# Designing a nanobody against Hsp15

The target is heat shock protein Hsp15 from Alphaproteobacteria.

Target sequence: MDKLRLDKWLWQARFFKTRTLAAKQVSGGQMRVNGDRVAKPAFGVSIDDVLTFVQGRQVRVIRIAALGTRRGPASEAQGLYEDLSPSERAAPAPERVGERPTKKDRRALDALRGD

Starting nanobody, numbered sequentially along the chain: QVQLVESGGGLVQAGGSLRLSCAASGYTDSIDEMGWYRQAPGKERELVAGIFIGFGATYYADSVKGRFTISRDNAKNTVYLQMNSLKPEDTAVYYCAAERFTRKAKEYWGQGTQVTVSS

Predicted structure:
């Protein structure tokens, strides 16, 4: 799976004005990739990774849709990700519904019940 | 594996207050967010409030802003929902939820606690 540096991707996606600012954000400890804290600006990210980080006074939850090749205009940058931030949580989406556990969650629940 | 247990629901008069609690146990270190949802009879489940565990940032549905406050006790792995100025339309089953933001969404839900607001 192709990978790109996290700081470069954040810059290409226009979350930060410069790569230096993106790198500073990552090294400052306010970045999670797939639920894990990441402080290395060179950390490799791939399509479908989910990023959670602070931008200004807002927490962003972003799924990578494409790695990109350059820092293009805003419309191109918006195509690099899917925004999963809290404003998108007004109603459960099918892939985010927790009323029915996933297959892995169901096995864990069965184990807790003494299977 | 994360287990969530809600408490604090009940019957209250309009204008009153309740405090809901959600105790989390198990593998809680990787939880990115905890929150409260509610479902009134005949309606879809809707978001009420959420808190980002690592960042402390909170957010609220428009219908509860200024009346409800979500908070967390780090020492007890417990999330609270302080509900003030309650209205009959706040009547619902309230569910605690926890989520990991991974390539596959992983959500954990409590069993729910009933809140009934009489007029």
């Amino acid at each position: 799976m192709d990978k790109l540096r996290l700081d470069k991707w954040l810059w290409q996606a226009r979350f930060f004005k410069t790569r230096t600012l993106a790198a500073k954000q990552v090294s400052g400890g306010q970045m999670r990739v797939n639920g894990d804290r990441v402080a290395k600006p060179a950390f490799g990210v791939s399509i479908d990774d989910v990023l959670t980080f602070v931008q200004g006074r807002q927490v962003r939850v972003i799924r990578i849709a494409a790695l990109g090749t350059r820092r293009g205009p805003a419309s191109e940058a918006q195509g690099l990700y899917e925004d999963l931030s809290p404003s998108e949580r007004a109603a459960p989406a099918p892939e985010r519904v927790g009323e029915r556990p996933t297959k892995k969650d169901r096995r864990a629940l069965d184990a807790l019940r003494g299977d | 594996q994360v287990q969530l247990v809600e408490s604090g629901g009940g019957l209250v008069q309009a204008g009153g207050s309740l405090r809901l609690s959600c105790a989390a146990s198990g593998y809680t270190d990787s939880i990115d967010e905890m929150g409260w949802y509610r479902q009134a009879p005949g309606k879809e489940r809707e978001l009420v409030a959420g808190i980002f565990i690592g960042f402390g940032a909170t957010y609220y549905a428009d219908s509860v802003k200024g009346r409800f406050t979500i908070s967390r006790d780090n020492a007890k792995n417990t999330v609270y929902l302080q509900m003030n100025s309650l209205k009959p339309e706040d009547t619902a089953v309230y569910y605690c939820a926890a989520e990991r933001f991974t390539r596959k969404a992983k959500e954990y839900w409590g069993q729910g606690t009933q809140v009934t607001v009489s007029s």

All structures and binding changes here are computed predictions, not laboratory measurements.

## Mutant 1

Problem: The starting nanobody is our template, the design to beat. Its D32 in CDR1 forms a salt bridge with target R32, and its F52 in CDR2 packs against target V59, V61 and P86. Which direction does predicted binding move with D32→A and F52→Y?

Solution: Steeply downward, and the mutant cannot be placed reliably on the target. Alanine removes the charge, while tyrosine brings a hydroxyl to a nonpolar patch. Either could be responsible.

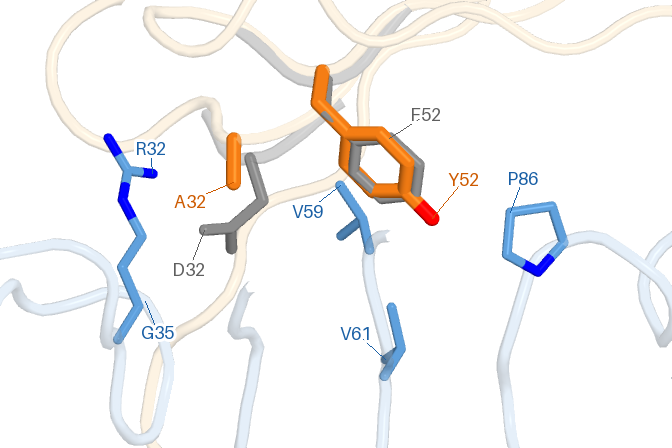
D32→A and F52→Y on the template's pose near target R32, V59, V61 and P86, with old side chains gray, new ones orange and target residues blue. In every panel, a dashed line is a polar contact in that particular model; the text follows the consensus of the predictions, so the two can differ.

## Mutant 2

Problem: Binder F55 in CDR2 lies against target Q30, T52, V54 and V59, while A105 in CDR3 has no steady contact. If you tried F55→D and A105→Y, what outcome would you anticipate?

Solution: A large decline in predicted binding, with no dependable pose. A small carboxylate probably replaces a ring poorly beside valines, though the bulky tyrosine may also interfere.

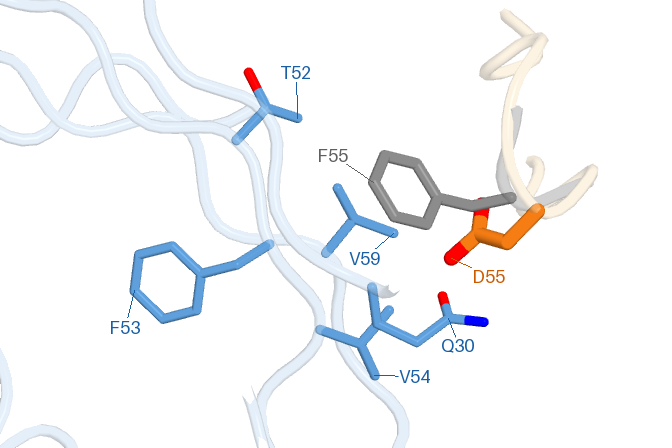
F55→D on the template's pose, near target Q30, T52, V54 and V59.

## Mutant 3

Problem: Besides F55, the template has F101 in CDR3, which packs against target T52 and V61 and makes a backbone-to-backbone hydrogen bond with target G35. What's the likely effect of F55→H and F101→L?

Solution: Likely a heavy loss in binding, and the pose is uncertain. Histidine is smaller and more polar than phenylalanine, and leucine lacks its flat face, so both patches may be less well covered.

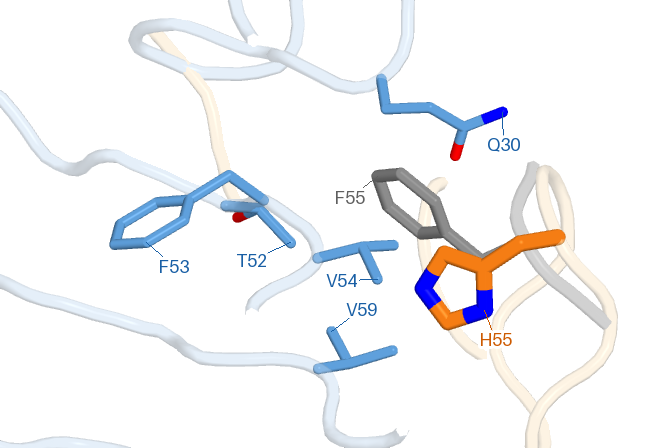
F55→H on the template's pose, near target Q30, T52, V54 and V59.

## Mutant 4

Problem: Binder R103 in CDR3 rests against target D48 and D49, forming a salt bridge with D49. What's the effect of R103→W together with F55→I at the valine patch?

Solution: Negative. Predicted binding falls far, and no convincing complex emerges. Tryptophan cannot pair with an aspartate's charge, and isoleucine, though hydrophobic, may not span the surface that F55 covers.

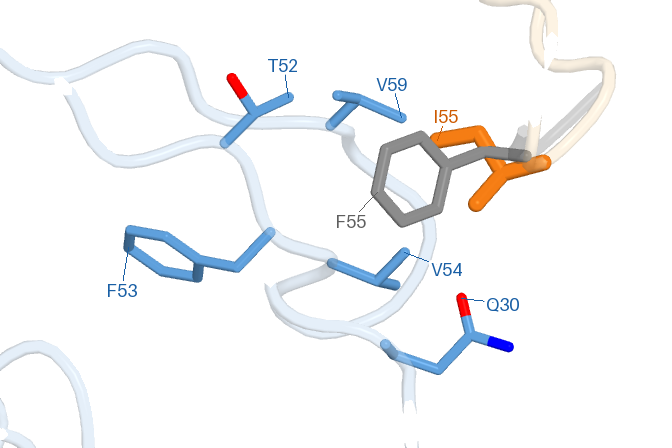
F55→I on the template's pose, near target Q30, T52, V54 and V59.

## Mutant 5

Problem: Binder G54 in CDR2 only grazes target R32, while F101 sits against target T52 and V61. Claim: the G54→Q, F101→T mutant is a better binder than the template. Agree or disagree?

Solution: Disagree; it is predicted to bind much worse, with no trustworthy placement. Threonine gives up most of the ring's surface, and replacing glycine may strain the loop.

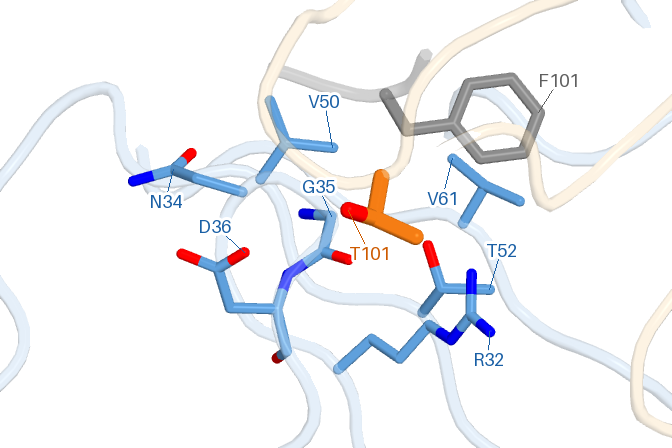
F101→T on the template's pose, near target G35, T52 and V61.

## Mutant 6

Problem: Return to binder F55, on the target's valines, and R103, paired with target D49. Which direction does predicted binding move with F55→P and R103→S?

Solution: Sharply downward, leaving the pose unresolved. Proline removes the aromatic ring and constrains the backbone, while serine is short and uncharged. Both contacts are plausibly lost.

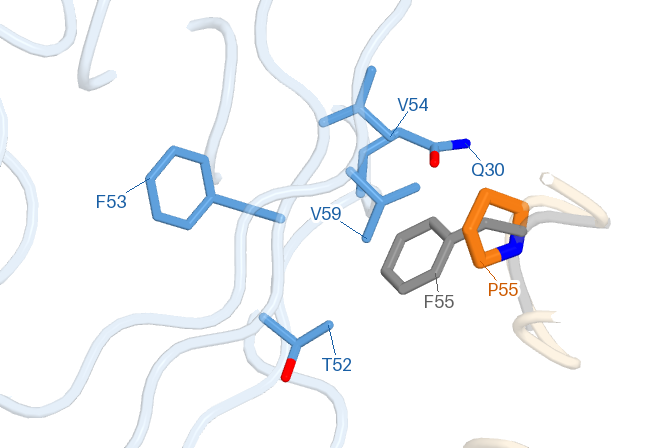
F55→P on the template's pose, near target Q30, T52, V54 and V59.

## Mutant 7

Problem: In the binder's CDR3, R103 bridges to target D49, but E107 has no lasting partner. What would you anticipate from R103→T and E107→M?

Solution: A large decline in modelled binding, without a reliable complex. Because E107 has no steady contact to lose, the missing positive charge at 103 is the simpler explanation, though it is not tested alone.

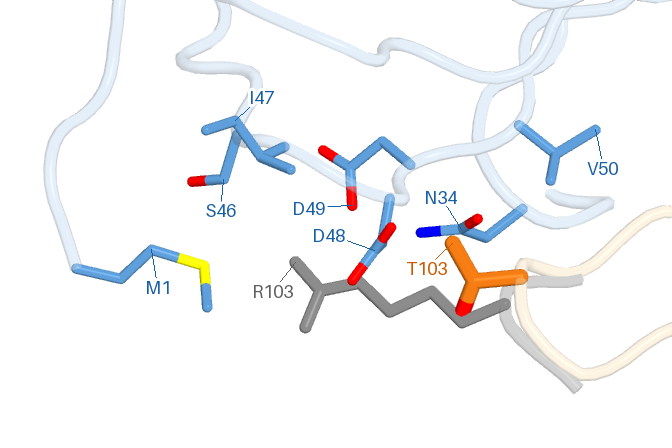
R103→T on the template's pose, near target N34, D48 and D49.

## Mutant 8

Problem: Binder F101 contacts target G35, T52 and V61, and A105 holds on to nothing consistently. What's the likely effect of F101→T and A105→V?

Solution: Likely a major loss in binding, with the placement in doubt. F101→T has now fared badly with two different partners, which suggests that this position needs a large side chain. Valine's own effect stays hidden.

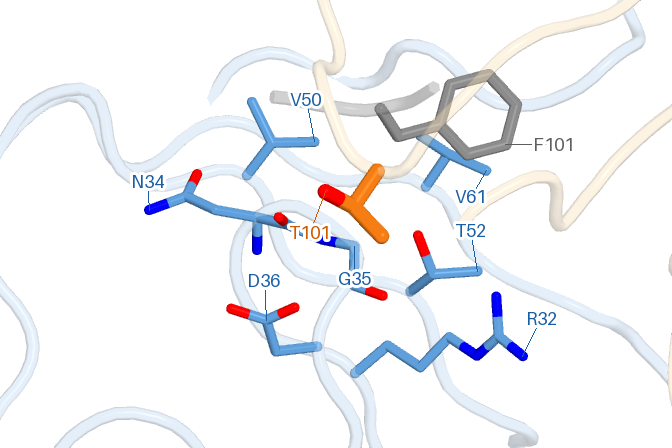
F101→T on the template's pose, near target V50, T52 and V61.

## Mutant 9

Problem: Binder D32 pairs with target R32, and Y59 in CDR2 leans on target P86. How do D32→E and Y59→Q affect binding?

Solution: Negatively. The predicted drop is large, and no clear pose remains. Glutamate keeps the charge but changes its reach. Glutamine forfeits the aromatic face, which is often a good partner for proline.

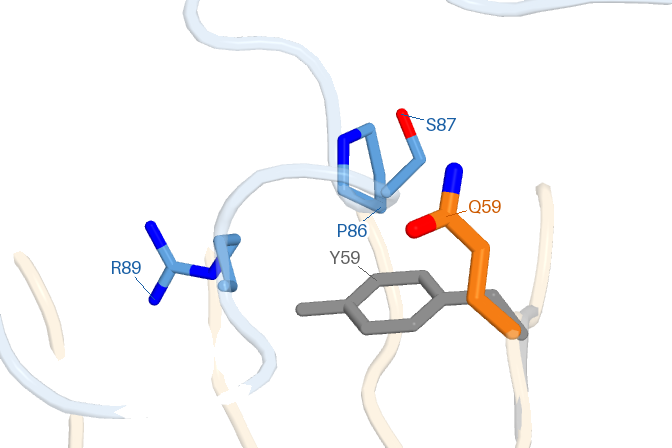
Y59→Q on the template's pose, near target P86, S87 and R89.

## Mutant 10

Problem: Binder I31 in CDR1 brushes target R32, and E107 makes no regular contact. Claim: the I31→R, E107→D mutant beats the template. Agree or disagree?

Solution: Disagree; its computed binding is far worse, and its position is uncertain. Such slight contacts do not explain the result, although the new arginine might repel target R32 or disturb CDR1.

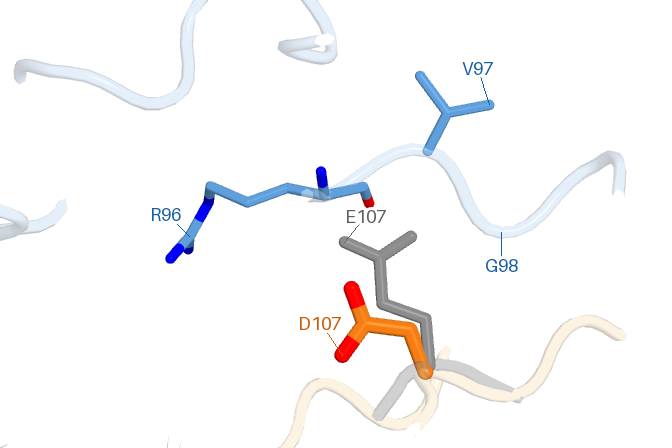
E107→D on the template's pose, with target R96, V97 and G98.

## Mutant 11

Problem: Binder S30 in CDR1 lightly touches target R32 and G35, while Y59 rests on target P86. Which way does predicted binding move with S30→L and Y59→L?

Solution: A long way downward, with no credible pose. Leucine may crowd position 30, or it may meet the proline less well than a flat ring does at 59.

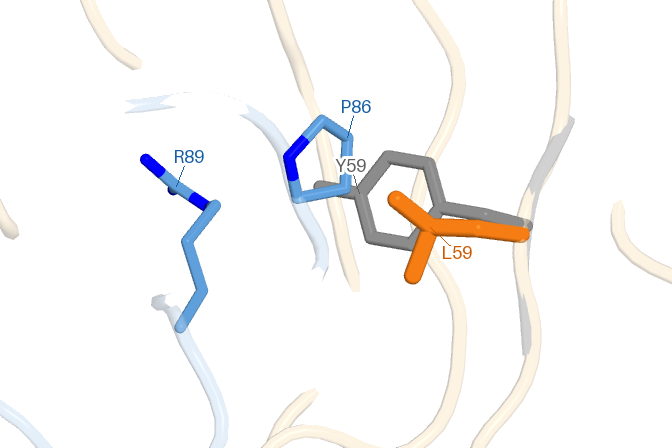
Y59→L on the template's pose, near target P86 and R89.

## Mutant 12

Problem: Binder T102 in CDR3 packs against target N34, while E107 has no stable partner. If you tried T102→R and E107→L, what would you anticipate?

Solution: A severe decline in predicted binding, and the complex is poorly defined. Arginine may be too long beside N34. Every mutant changing E107 has also fared badly, for reasons its contacts do not reveal.

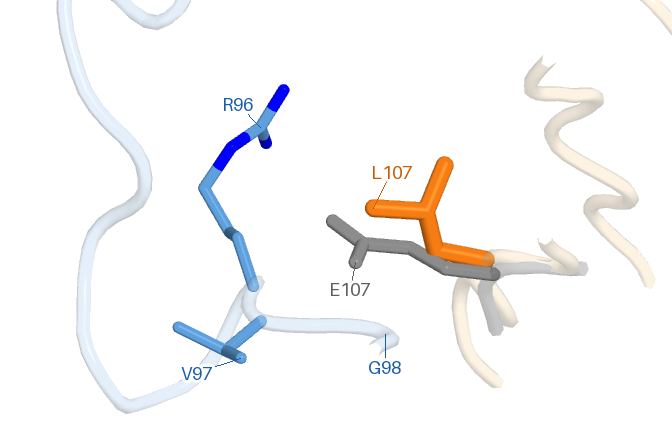
E107→L on the template's pose, with target R96, V97 and G98.

## Mutant 13

Problem: Binder E33 in CDR1 forms a salt bridge with target R89, and A57 in CDR2 just reaches target V59. What's the likely effect of E33→Q and A57→I?

Solution: Likely a gain in binding, and this mutant becomes the template. The pose shifts, and I57 packs against target V54 and V59. Q33 gives up the salt bridge and only skims target P86. Fuller hydrophobic packing plausibly explains the gain, but the two substitutions are not separated.

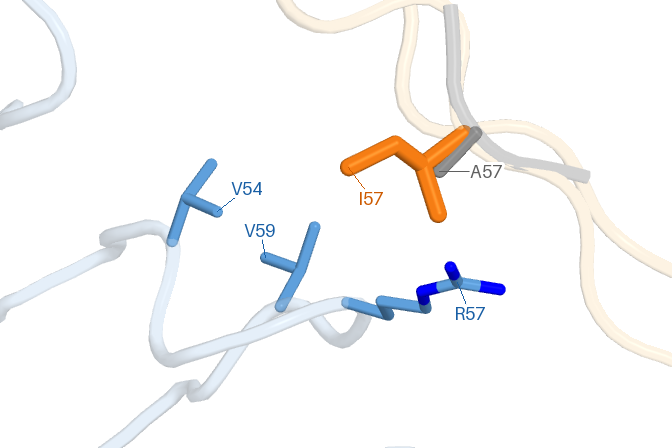
A57→I beside target V54, R57 and V59.

## Mutant 14

Problem: In the new template, I57 covers target V54 and V59, and F101 bonds to the backbone of target G35 and packs against V61. What's the effect of I57→L and F101→Y?

Solution: Negative, and by a wide predicted margin. The pose moves, and Y101 keeps the old ring's contacts, but L57 holds only V54. Leucine branches farther from the backbone than isoleucine, so a poorer fit against V59 is the likelier cause.

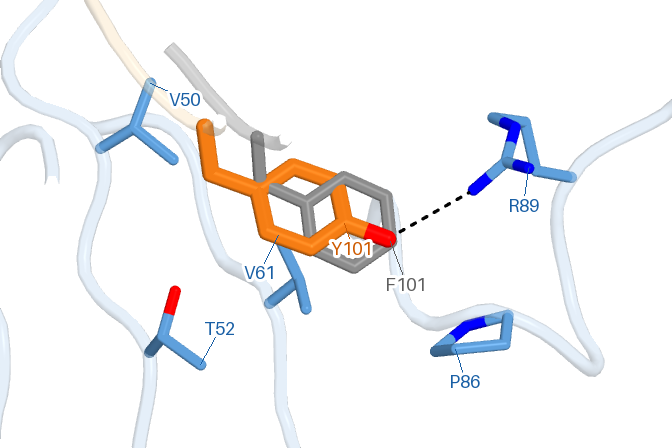
F101→Y with target V50, T52 and V61.

## Mutant 15

Problem: Binder F52 lies against target V59, V61 and P86, and Y59 also meets P86. Claim: the F52→L, Y59→I mutant binds better than the template. Agree or disagree?

Solution: Disagree; it is expected to bind far worse, and no pose can be trusted. Both replacements are hydrophobic, so the size and shape of the rings around the proline probably matter too.

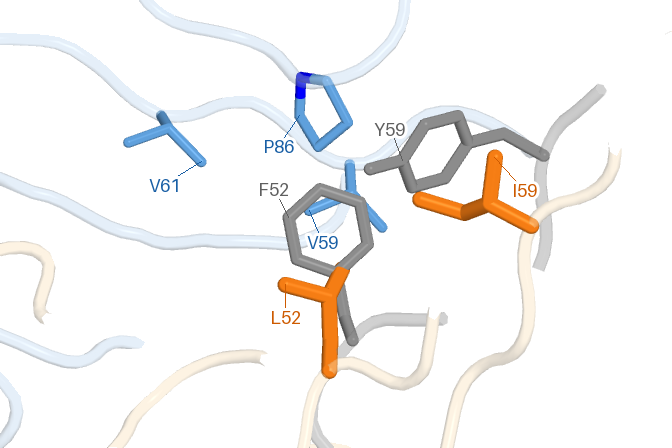
F52→L and Y59→I near target V59, V61 and P86.

## Mutant 16

Problem: Binder F55 covers target Q30, T52, V54 and V59, and F101 contacts target G35 and V61. Which direction does predicted binding move with F55→Y and F101→Y?

Solution: Nowhere; it stays about flat, so the template is kept. In a shifted pose, Y55 retains its packing, adds target R32 and hydrogen-bonds to the backbone of target Q30 and T52. Y101 keeps its contacts, while binder R103 trades packing on target D49 for N34. The rings appear to be accommodated, but new hydrogen bonds may only repay the cost of shedding water.

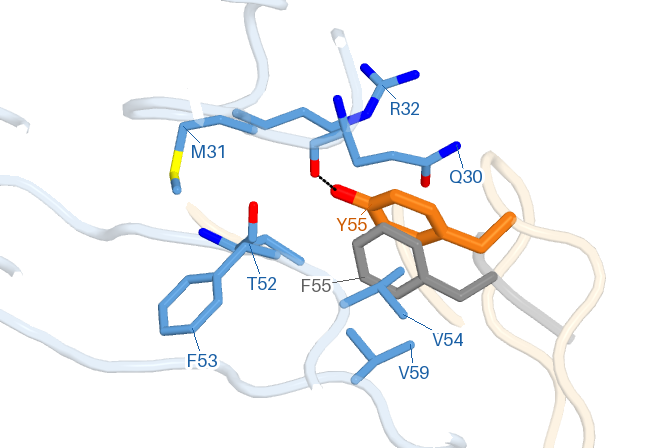
F55→Y among target Q30, R32, T52, V54 and V59.

## Mutant 17

Problem: Binder F101 still meets target G35 and V61, and A105 still lacks a steady contact. If you tried F101→Y and A105→I, what would you anticipate?

Solution: An improvement in predicted binding, making this the template. As the pose adjusts, I105 packs against target V50 and L84. Y101 keeps its contacts and adds target T52, while binder R103 loses its packing on target D49. The new hydrophobic contact is a plausible source of the gain, though Y101 may share the credit. Valine and tyrosine at 105 came with the loss of a ring elsewhere, so they make poor comparisons.

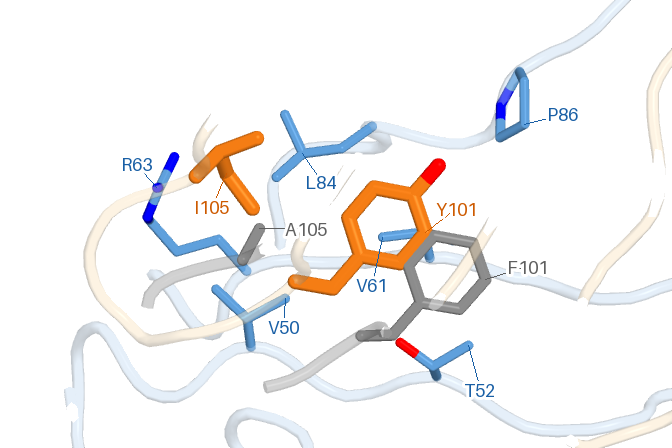
F101→Y and A105→I with target V50, T52, V61 and L84.

## Mutant 18

Problem: Binder Q33 only skims target P86, and E99 in CDR3 has no consistent contact. What's the likely effect of Q33→D and E99→W?

Solution: Likely a gain in binding, and both substitutions are kept. D33 still just grazes P86, and W99 finds no steady partner. The pose shifts, with binder L47 leaving target S87 and Y101 leaving target T52. These contacts do not explain the gain, which might come from a change in loop shape.

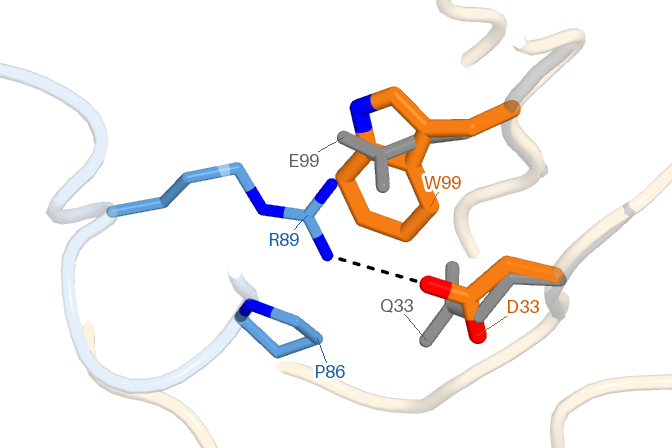
Q33→D near target P86 and R89, with the old binder laid onto the new pose.

## What this target wants

Mutant 18 is the best design overall. It carries E33→D, A57→I, E99→W, F101→Y and A105→I, and is predicted to bind far better than the starting nanobody, with a confidently modelled interface.

Final sequence: QVQLVESGGGLVQAGGSLRLSCAASGYTDSIDDMGWYRQAPGKERELVAGIFIGFGITYYADSVKGRFTISRDNAKNTVYLQMNSLKPEDTAVYYCAAWRYTRKIKEYWGQGTQVTVSS

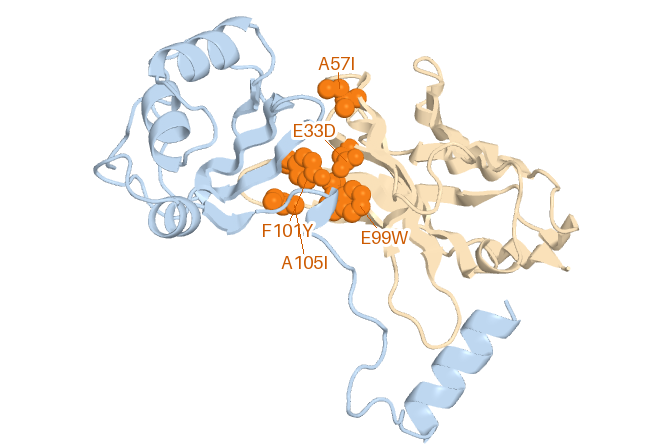
The final complex, with the target pale blue, the binder pale orange and side chains that differ from the start as orange spheres.

The predictions favor broad hydrophobic coverage of the target's strands. Binder F52 covers target T52, V59, V61 and P86, with Y59 also against the proline. F55 spreads from target Q30 and R32 across T52, F53, V54 and V59, and Y101 rests on V61. These positions appear to need large aromatic rings, with phenylalanine or tyrosine tolerated at 55 and 101. Isoleucines extend the coverage, at 57 onto target V54 and V59 and at 105 onto V50 and L84.

Polar contacts complete the modelled interface. Binder 101 bonds backbone to backbone with target G35, and framework Y37 hydrogen-bonds to target R89. Position 103 seems to need a long, positive side chain: its arginine pairs with target D49, packs against N34 and D48, and hydrogen-bonds to the backbone of I47. The original salt bridge from binder 33 appears dispensable.

The predictions argue against smaller or nonaromatic replacements for the rings, leucine at 57 and loss of the charge at 103. Since every substitution is tested in a pair, these preferences remain inferences.